# Designing a minibinder against SoFic

The target is the bacterial adenosine monophosphate-protein transferase SoFic.

Target sequence: MLNGIEQISKETIVLIAKIRELIFEYKNLLRDNYKFYSQDLLNNLFKHPYTKIEFIERDLGISRITAAKYLNELAKGGLLKKQKLGTGNYYINERLMNLLTMKE

Starting binder sequence: SEEEIDEIIEEKAEELAKAGSVKEARKIAKKLVKELEKAADTDDEKLFVNTVDMFFDKRYFKEENQ

In silico complex, binder last:
Amino acid sequence: MLNGIEQISKETIVLIAKIRELIFEYKNLLRDNYKFYSQDLLNNLFKHPYTKIEFIERDLGISRITAAKYLNELAKGGLLKKQKLGTGNYYINERLMNLLTMKE
Amino acid sequence: SEEEIDEIIEEKAEELAKAGSVKEARKIAKKLVKELEKAADTDDEKLFVNTVDMFFDKRYFKEENQ
């Protein structure tokens, strides 16, 4: 049984590898399936385990209507999960969230 | 470059394996992120490093607020 410090070291390396794989997979999925793919979109989806219309507006420099369209298409395609929290809609990157919280 | 990033990760993994405390391990992880930031050239590499930074901040660095 590895001690607690050895466990932290292993978790760190495994986590880094999983993050690398996830970004690569999302980039390919976005690029292959969505004409609106951009580096700014990919970057936004990985800044936090969730995003919002306002974040996409700001980061991509596009209209609110266009930002909502992009996010709803990604949710329909399964890359994000749209969830209403309080007064706003959040678009959850579930696979990234799971890595952050459940140590996949 | 990817080679530089791989070398940094391997080096810091060895340092983490030798760490004598959780506090020391957190310092090594913070230095890992800083070294990765210097090595990242492409937009994809920069995104990777920023994501690692976010994960380490959430998982490992919250306790440094004390």

All structures and outcomes here come from computation, not from measurement.

## Candidate 1

Binder L47 packs against target I23, L42 and N43, and binder F55 against target L15, I19, L96, L99 and L100. What happens with L47F and F55W?

Predicted affinity is far lower than for the starting design, and no reliable bound arrangement emerges. Both mutations add bulk at closely packed positions, so crowding is plausible, though neither is tested alone.

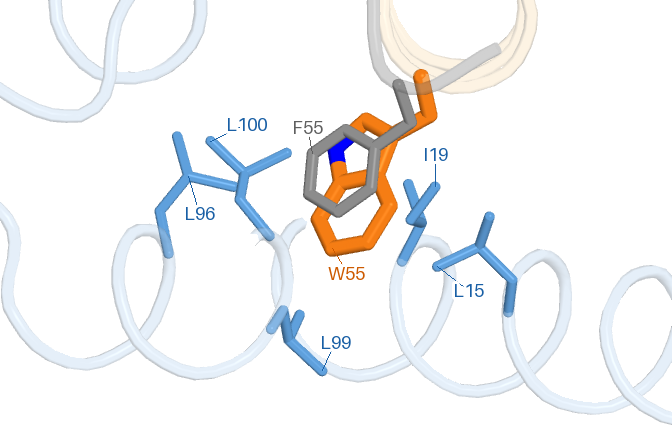
F55W near target L15, I19, L96, L99 and L100, with the old side chain gray, the new one orange and target residues blue. The close-ups each come from a single predicted structure, whose polar contacts are dashed; the text follows the consensus of the predictions, so the two can differ.

## Candidate 2

Binder A19 and R59 only graze target I5 and M102, respectively, while binder L47 rests on target I23, L42 and N43. How do A19R, L47M and R59S fare?

They are predicted to diminish binding sharply. The model cannot place the binder with confidence, leaving no contacts to explain the loss.

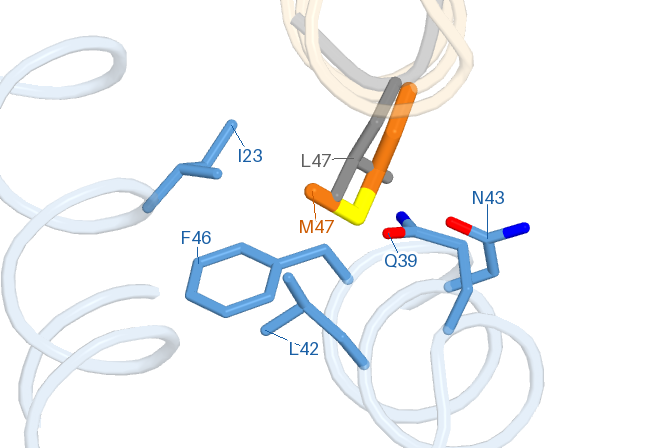
L47M beside target I23, Q39, L42, N43 and F46.

## Candidate 3

Binder I9 lies against target I16, binder R59 brushes target M102, and binder Y60 brushes target I8 and T12. What do I9G, R59Q and Y60Q do?

Predicted affinity falls steeply, again without a dependable complex. Glycine removes a hydrophobic contact and may loosen the first helix, but the glutamines could also contribute.

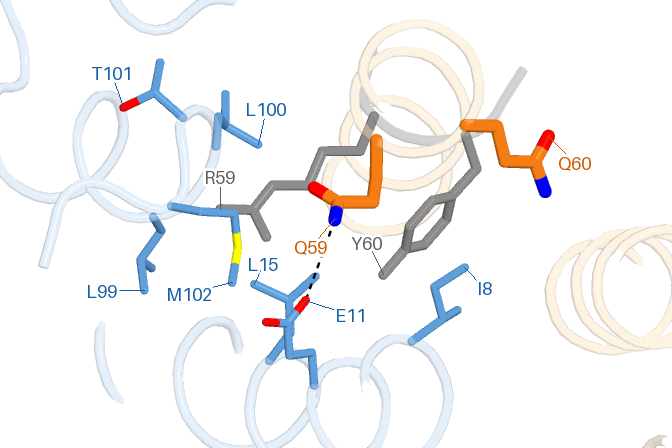
R59Q and Y60Q near target I8, E11, L15, L100 and M102.

## Candidate 4

Binder I5 skims target R20, binder L47 meets target I23, L42 and N43, and binder F55 covers the patch around target I19 and L100. What follows from I5V, L47S and F55L?

Predicted affinity is about the same, so the starting design stays. Binder V5 still skims target R20, binder S47 hydrogen-bonds to target N43, and binder L55 packs on target T12, L15, I19 and L100. New hydrogen bonds, including those from binder T51 and R59 to the target backbone, may offset lost packing.

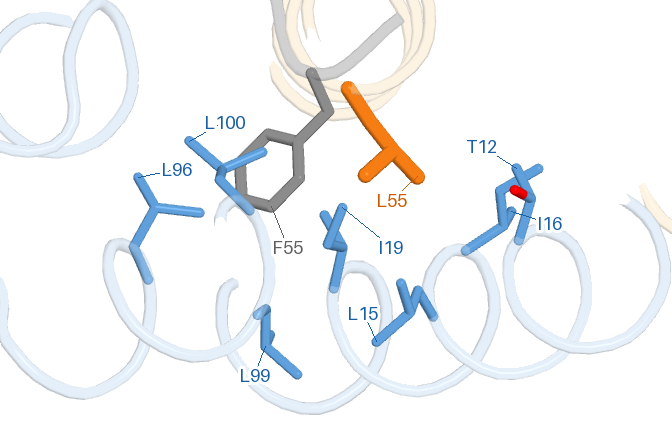
F55L among target T12, L15, I19 and L100.

## Candidate 5

Binder D6 forms a salt bridge with target R20, binder A19 grazes target I5, and binder F55 sits among target L15, I19 and L100. What is the effect of D6K, A19D and F55W?

The set is predicted to diminish binding greatly and yields no credible pose. Lysine may repel target R20, and tryptophan now features in another large loss, but the causes cannot be separated.

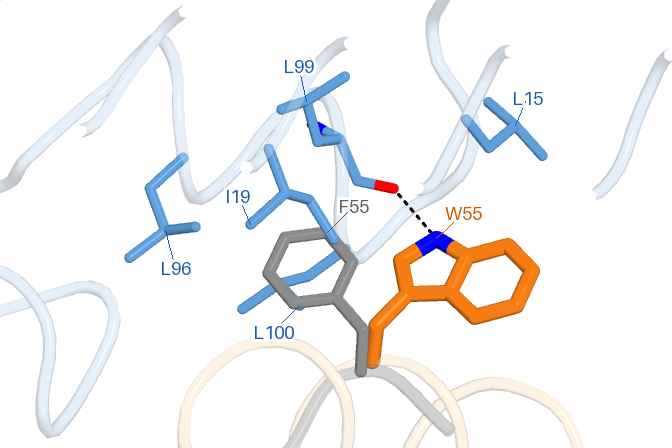
F55W with target L15, I19, L96, L99 and L100.

## Candidate 6

Binder A13 packs on target I13, the backbone of binder A17 hydrogen-bonds to target S9, and binder Y60 hardly reaches target I8 and T12. How do A13G, A17L and Y60I compare?

They are predicted to boost binding, and all carry forward into the new best design so far. Binder G13 keeps little contact with target I13, but binder L17 now packs on that residue and on target K10. Binder I60 settles against target E11 and L15, and binder D44 gains a hydrogen bond to target Q39. Added nonpolar packing at the edges is a likely reason, although no mutation is isolated.

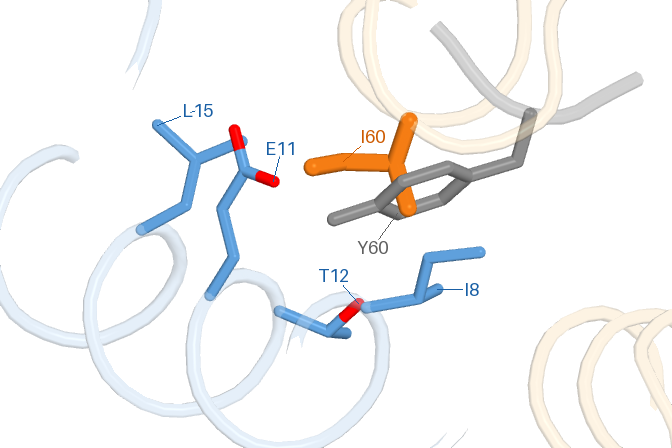
Y60I near target I8, E11, T12 and L15, with the old binder laid onto the new pose.

## Candidate 7

Binder T51 touches target I19, binder I60 touches target E11 and L15, and binder F61 has no consistent partner. What comes of T51V, I60V and F61I?

Predicted affinity is lower than for candidate 6. Binder V51 reaches target I19, I23 and F46, but neither V60 nor I61 of the binder holds a contact, and binder F55 loses target L96 and L99. The losses may outweigh the added packing.

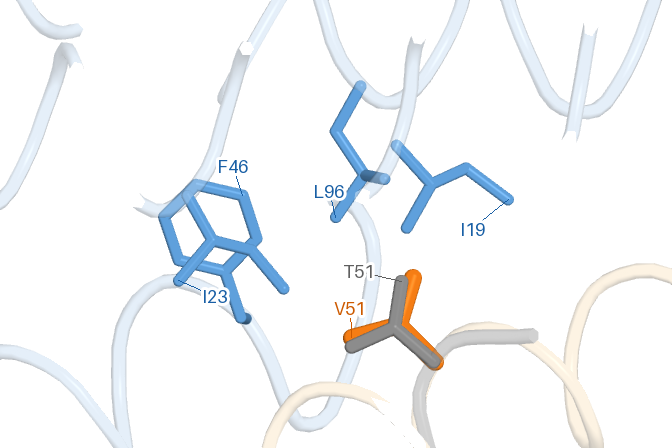
T51V beside target I19, I23, F46 and L96.

## Candidate 8

Binder F48 spans target I16, I19, R20 and I23, with binder T51 also on target I19. What if F48H accompanies T51V?

The pair is predicted to diminish binding. Binder H48 hydrogen-bonds to the backbone of target I16 but gives up packing on target I16 and I23, while binder V51 adds target F46. A smaller, polar ring probably suits these isoleucines less, though T51V, shared with the previous candidate, may also cost something.

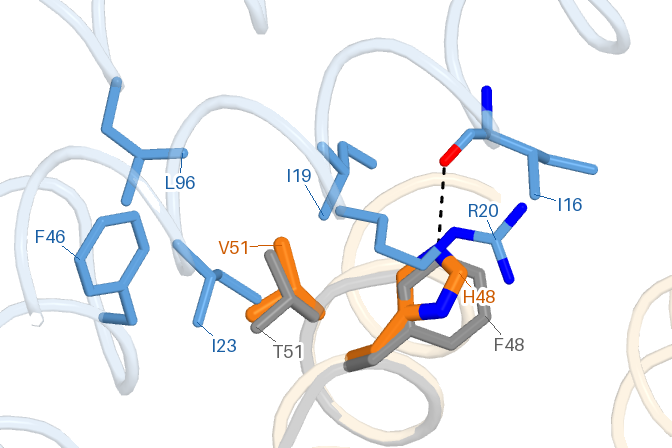
F48H and T51V facing target I16, I19, R20, I23 and F46.

## Candidate 9

Binder E2 pairs with target R20, binder L17 lies on target K10 and I13, and binder L47 contacts target I23, L42, N43 and F46. Where do E2A, L17F and L47K lead?

Predicted affinity is much lower, and the binder's placement becomes uncertain. Losing a salt bridge while putting a charge into largely nonpolar surroundings could explain this, as could the bulkier F17 in the binder.

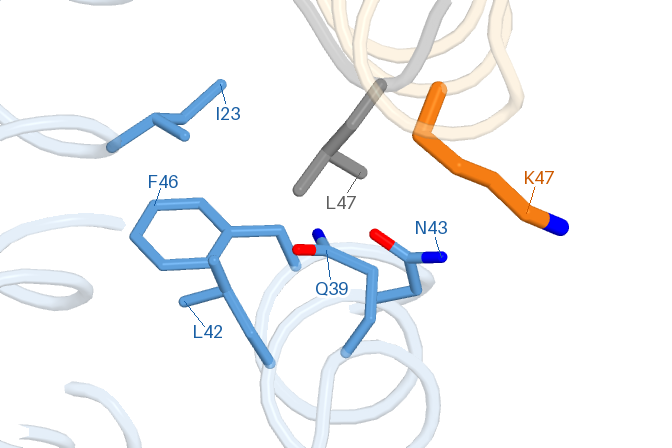
L47K near target I23, Q39, L42, N43 and F46.

## Candidate 10

Binder E2 makes a salt bridge to target R20, and binder T51 and F55 both pack on target I19, the phenylalanine also covering nearby target leucines. What do E2S, T51S and F55Q change?

A large drop in affinity is predicted. Binder S2 and S51 scarcely touch the target. Binder Q55 still meets target L15, I19 and L100, but not L96 or L99. The missing salt bridge and a polar amide on a hydrophobic patch are both plausible costs.

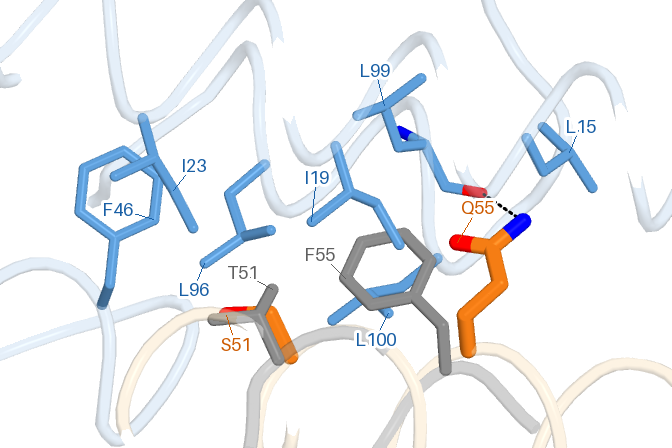
F55Q and T51S near target L15, I19, I23, F46 and L100.

## Candidate 11

Binder A25 makes no lasting contact, and binder M54 only brushes target F46, K47 and H48. What results from A25L and M54Q?

Predicted affinity is essentially unchanged, and candidate 6 is kept. Binder L25 packs on target I5 and I8. Binder Q54 hydrogen-bonds to the backbone of target F46 and K47 and touches target L100. These gains may be cancelled as binder F55 loses target L96 and L99 and binder L16 loses target T12.

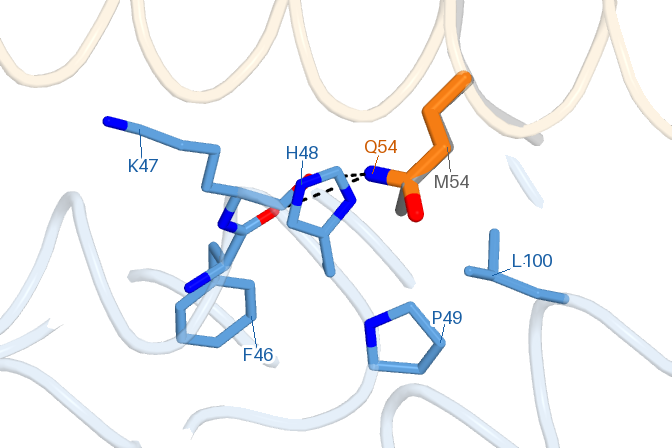
M54Q beside target F46, K47, H48, P49 and L100.

## Candidate 12

Binder L16 packs on target T12 and makes a backbone hydrogen bond to target S9, while binder K58 leans on target L100. How does the design respond to L16M and K58I?

Predicted affinity goes down. Both new residues keep their predecessors' contacts, so the local picture explains little. Elsewhere, binder V52 loses target I19 and binder F55 loses target L96 and L99, perhaps reflecting a shifted third helix.

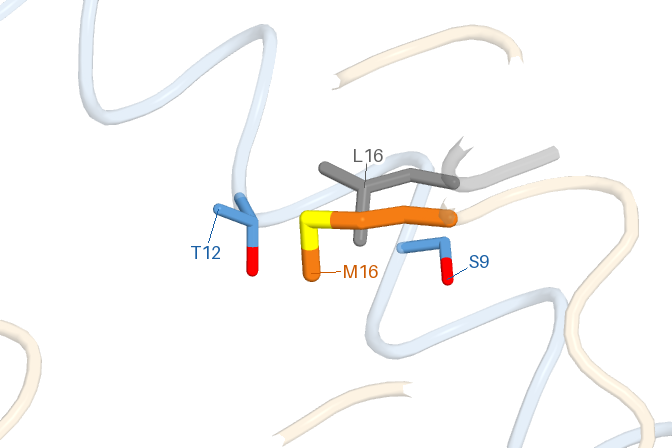
L16M next to target S9 and T12.

## Candidate 13

Binder M54 skims target F46, K47 and H48, and binder F55 packs on target L15, I19, L96, L99 and L100. What happens when M54Q is paired with F55L?

Binding is predicted to stay about level, and neither mutation is retained. Binder Q54 again hydrogen-bonds to the backbone of target F46 and K47, and binder L55 keeps target L15, I19 and L100. Together with candidate 4, this suggests that leucine preserves the main hydrophobic contacts at position 55.

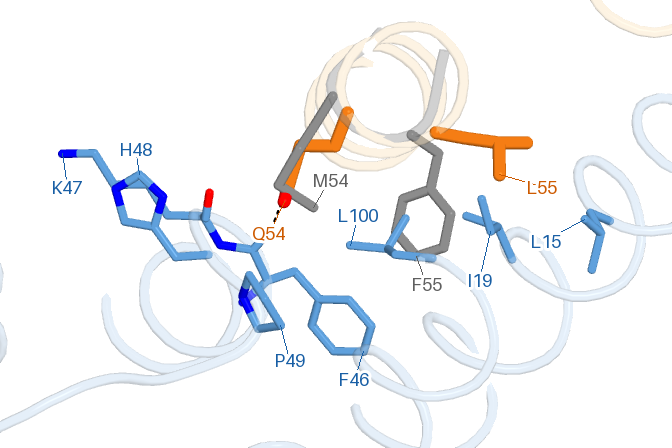
F55L and M54Q near target L15, I19, F46, K47 and L100.

## Candidate 14

Binder L32 just reaches target I16, and binder M54 lightly contacts target F46, K47 and H48. What is the result of L32M with M54Q?

This combination is predicted to diminish binding. Binder M32 packs on target I16 and binder Q54 makes its backbone-directed hydrogen bonds, but binder F55 loses target L99 and binder I60 loses target L15. The new contacts apparently fail to compensate.

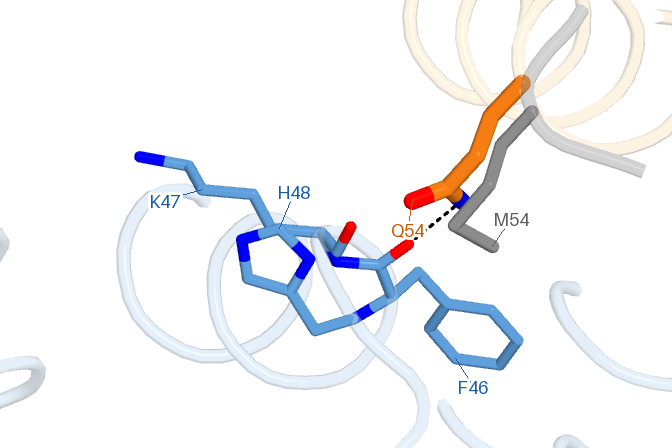
M54Q with target F46, K47 and H48.

## Candidate 15

Binder D43 rests on target Q39, and binder F56 on target T12 and I16. What do D43S and F56N bring?

Predicted affinity is lower. Binder S43 still touches target Q39, whereas binder N56 makes no stable contact and binder L16 loses target T12. Removing the aromatic cover from target T12 and I16 is the likelier cause.

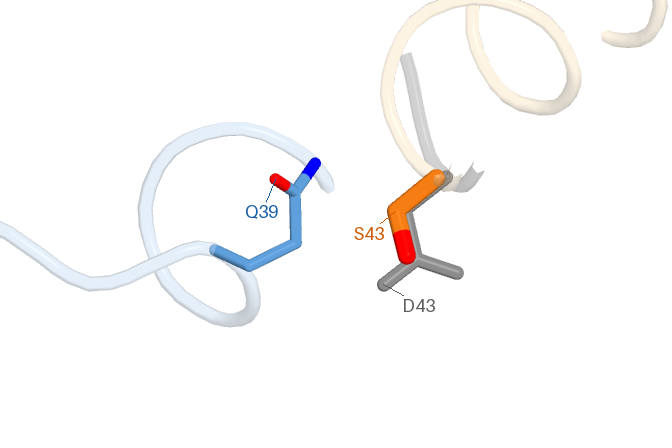
D43S beside target Q39.

## Candidate 16

Binder R59 hydrogen-bonds to the backbone of target L99 and packs on target L100 and M102, while binder I60 touches target E11 and L15. How do R59F and I60R perform?

Predicted affinity is higher, making this the best design so far, with both mutations carried forward. Binder F59 packs on target L100 and T101. Binder R60 lies against target I8 and M102 and hydrogen-bonds to target T12 and the backbone of target I8. Binder M54 also gains target P49 and L100, though some packing elsewhere is lost. The ring probably suits the nonpolar surface, while arginine supplies both reach and hydrogen-bond donors; their separate shares are unknown.

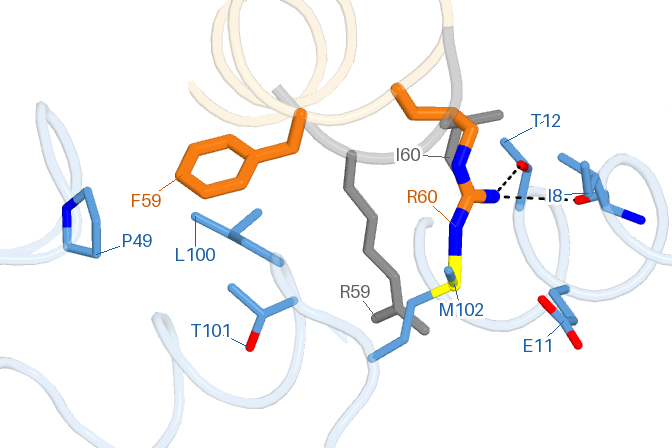
I60R and R59F among target I8, T12, L100, T101 and M102.

## Candidate 17

Binder M54 now packs on target P49 and L100, and binder K58 has no steady partner. What do M54Q and K58I do here?

Against candidate 16, they are predicted to diminish binding severely. Binder Q54 hydrogen-bonds to the backbone of target F46 and K47 but leaves target P49, and binder I58 touches target L100. Meanwhile binder F59 loses target T101 and binder R60 loses target I8. The mutations may displace this end of the binder, so a substitution tolerated earlier need not remain harmless.

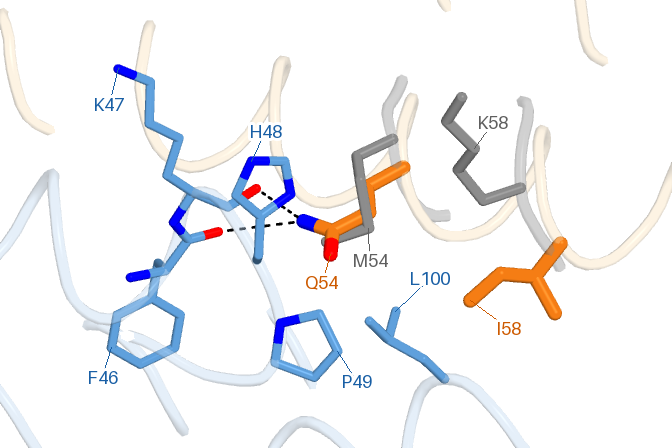
M54Q and K58I near target F46, K47, P49 and L100.

## Candidate 18

Binder D44 forms a salt bridge with target K27 and a hydrogen bond with target Q39, and binder R60 engages target I8, T12 and M102. What follows from D44S and R60F?

Predicted affinity is far lower. Binder S44 keeps only a hydrogen bond to target K27, binder F60 finds no lasting contact, and binder F59 and F61 lose target T101 and I8, respectively. Polar anchors weaken at both ends of the third helix, which probably accounts for the drop.

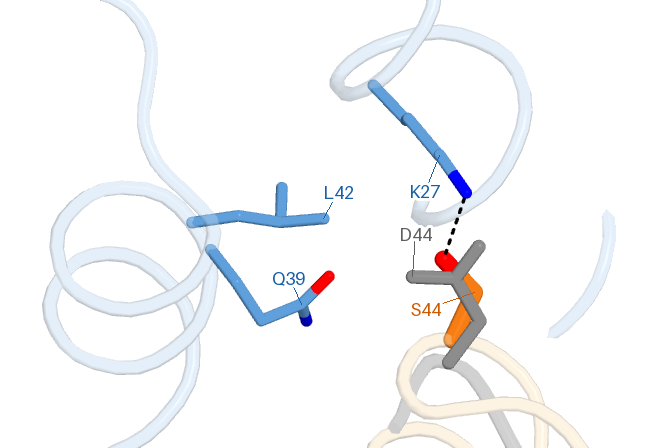
D44S near target K27, Q39 and L42.

## What the predictions favor

The best design overall is candidate 16, which carries A13G, A17L, R59F and Y60R relative to the start. Its predicted affinity is far higher than the starting design's, and its interface is modelled with confidence.

Final binder sequence: SEEEIDEIIEEKGEELLKAGSVKEARKIAKKLVKELEKAADTDDEKLFVNTVDMFFDKFRFKEENQ

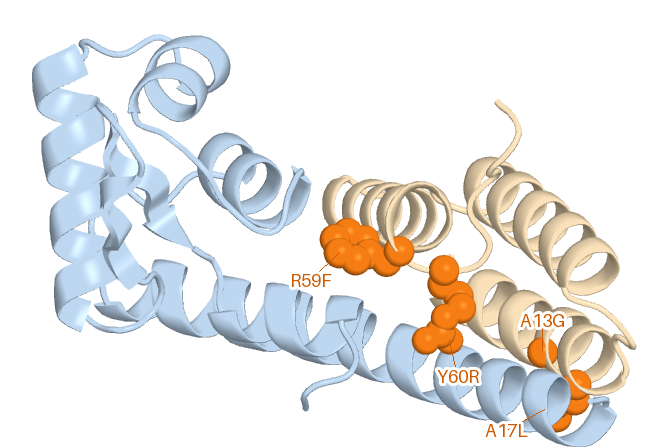
The final complex, with the target pale blue, the binder pale orange and side chains that differ from the start as orange spheres.

The predictions favor a mostly hydrophobic face on the binder's third helix. Binder F48 and F56 cover the target helix from T12 to I23, helped by binder T51 and V52. Binder L47 fits beside target I23, L42 and F46, although serine is tolerated in one combination. Binder position 55 takes phenylalanine or leucine against target L15, I19 and L100. Farther out, the favored design places binder L17 on target K10 and I13, and binder M54 and F59 around target L100.

Polar anchors frame that face: acidic binder residues at 2 and 6 for target R20, binder D44 for target K27 and Q39, and binder R60 for target I8 and T12.

Because mutations come in groups, the warnings are inferences. The predictions disfavor removing those anchors, polar replacements at binder positions 48, 55 and 56, tryptophan at 55, and phenylalanine, methionine or lysine at 47. T51V and K58I appear only in candidates with lower predicted affinity, and M54Q never accompanies a gain despite its hydrogen bonds. A new contact seems worthwhile only when the rest of the interface stays well seated.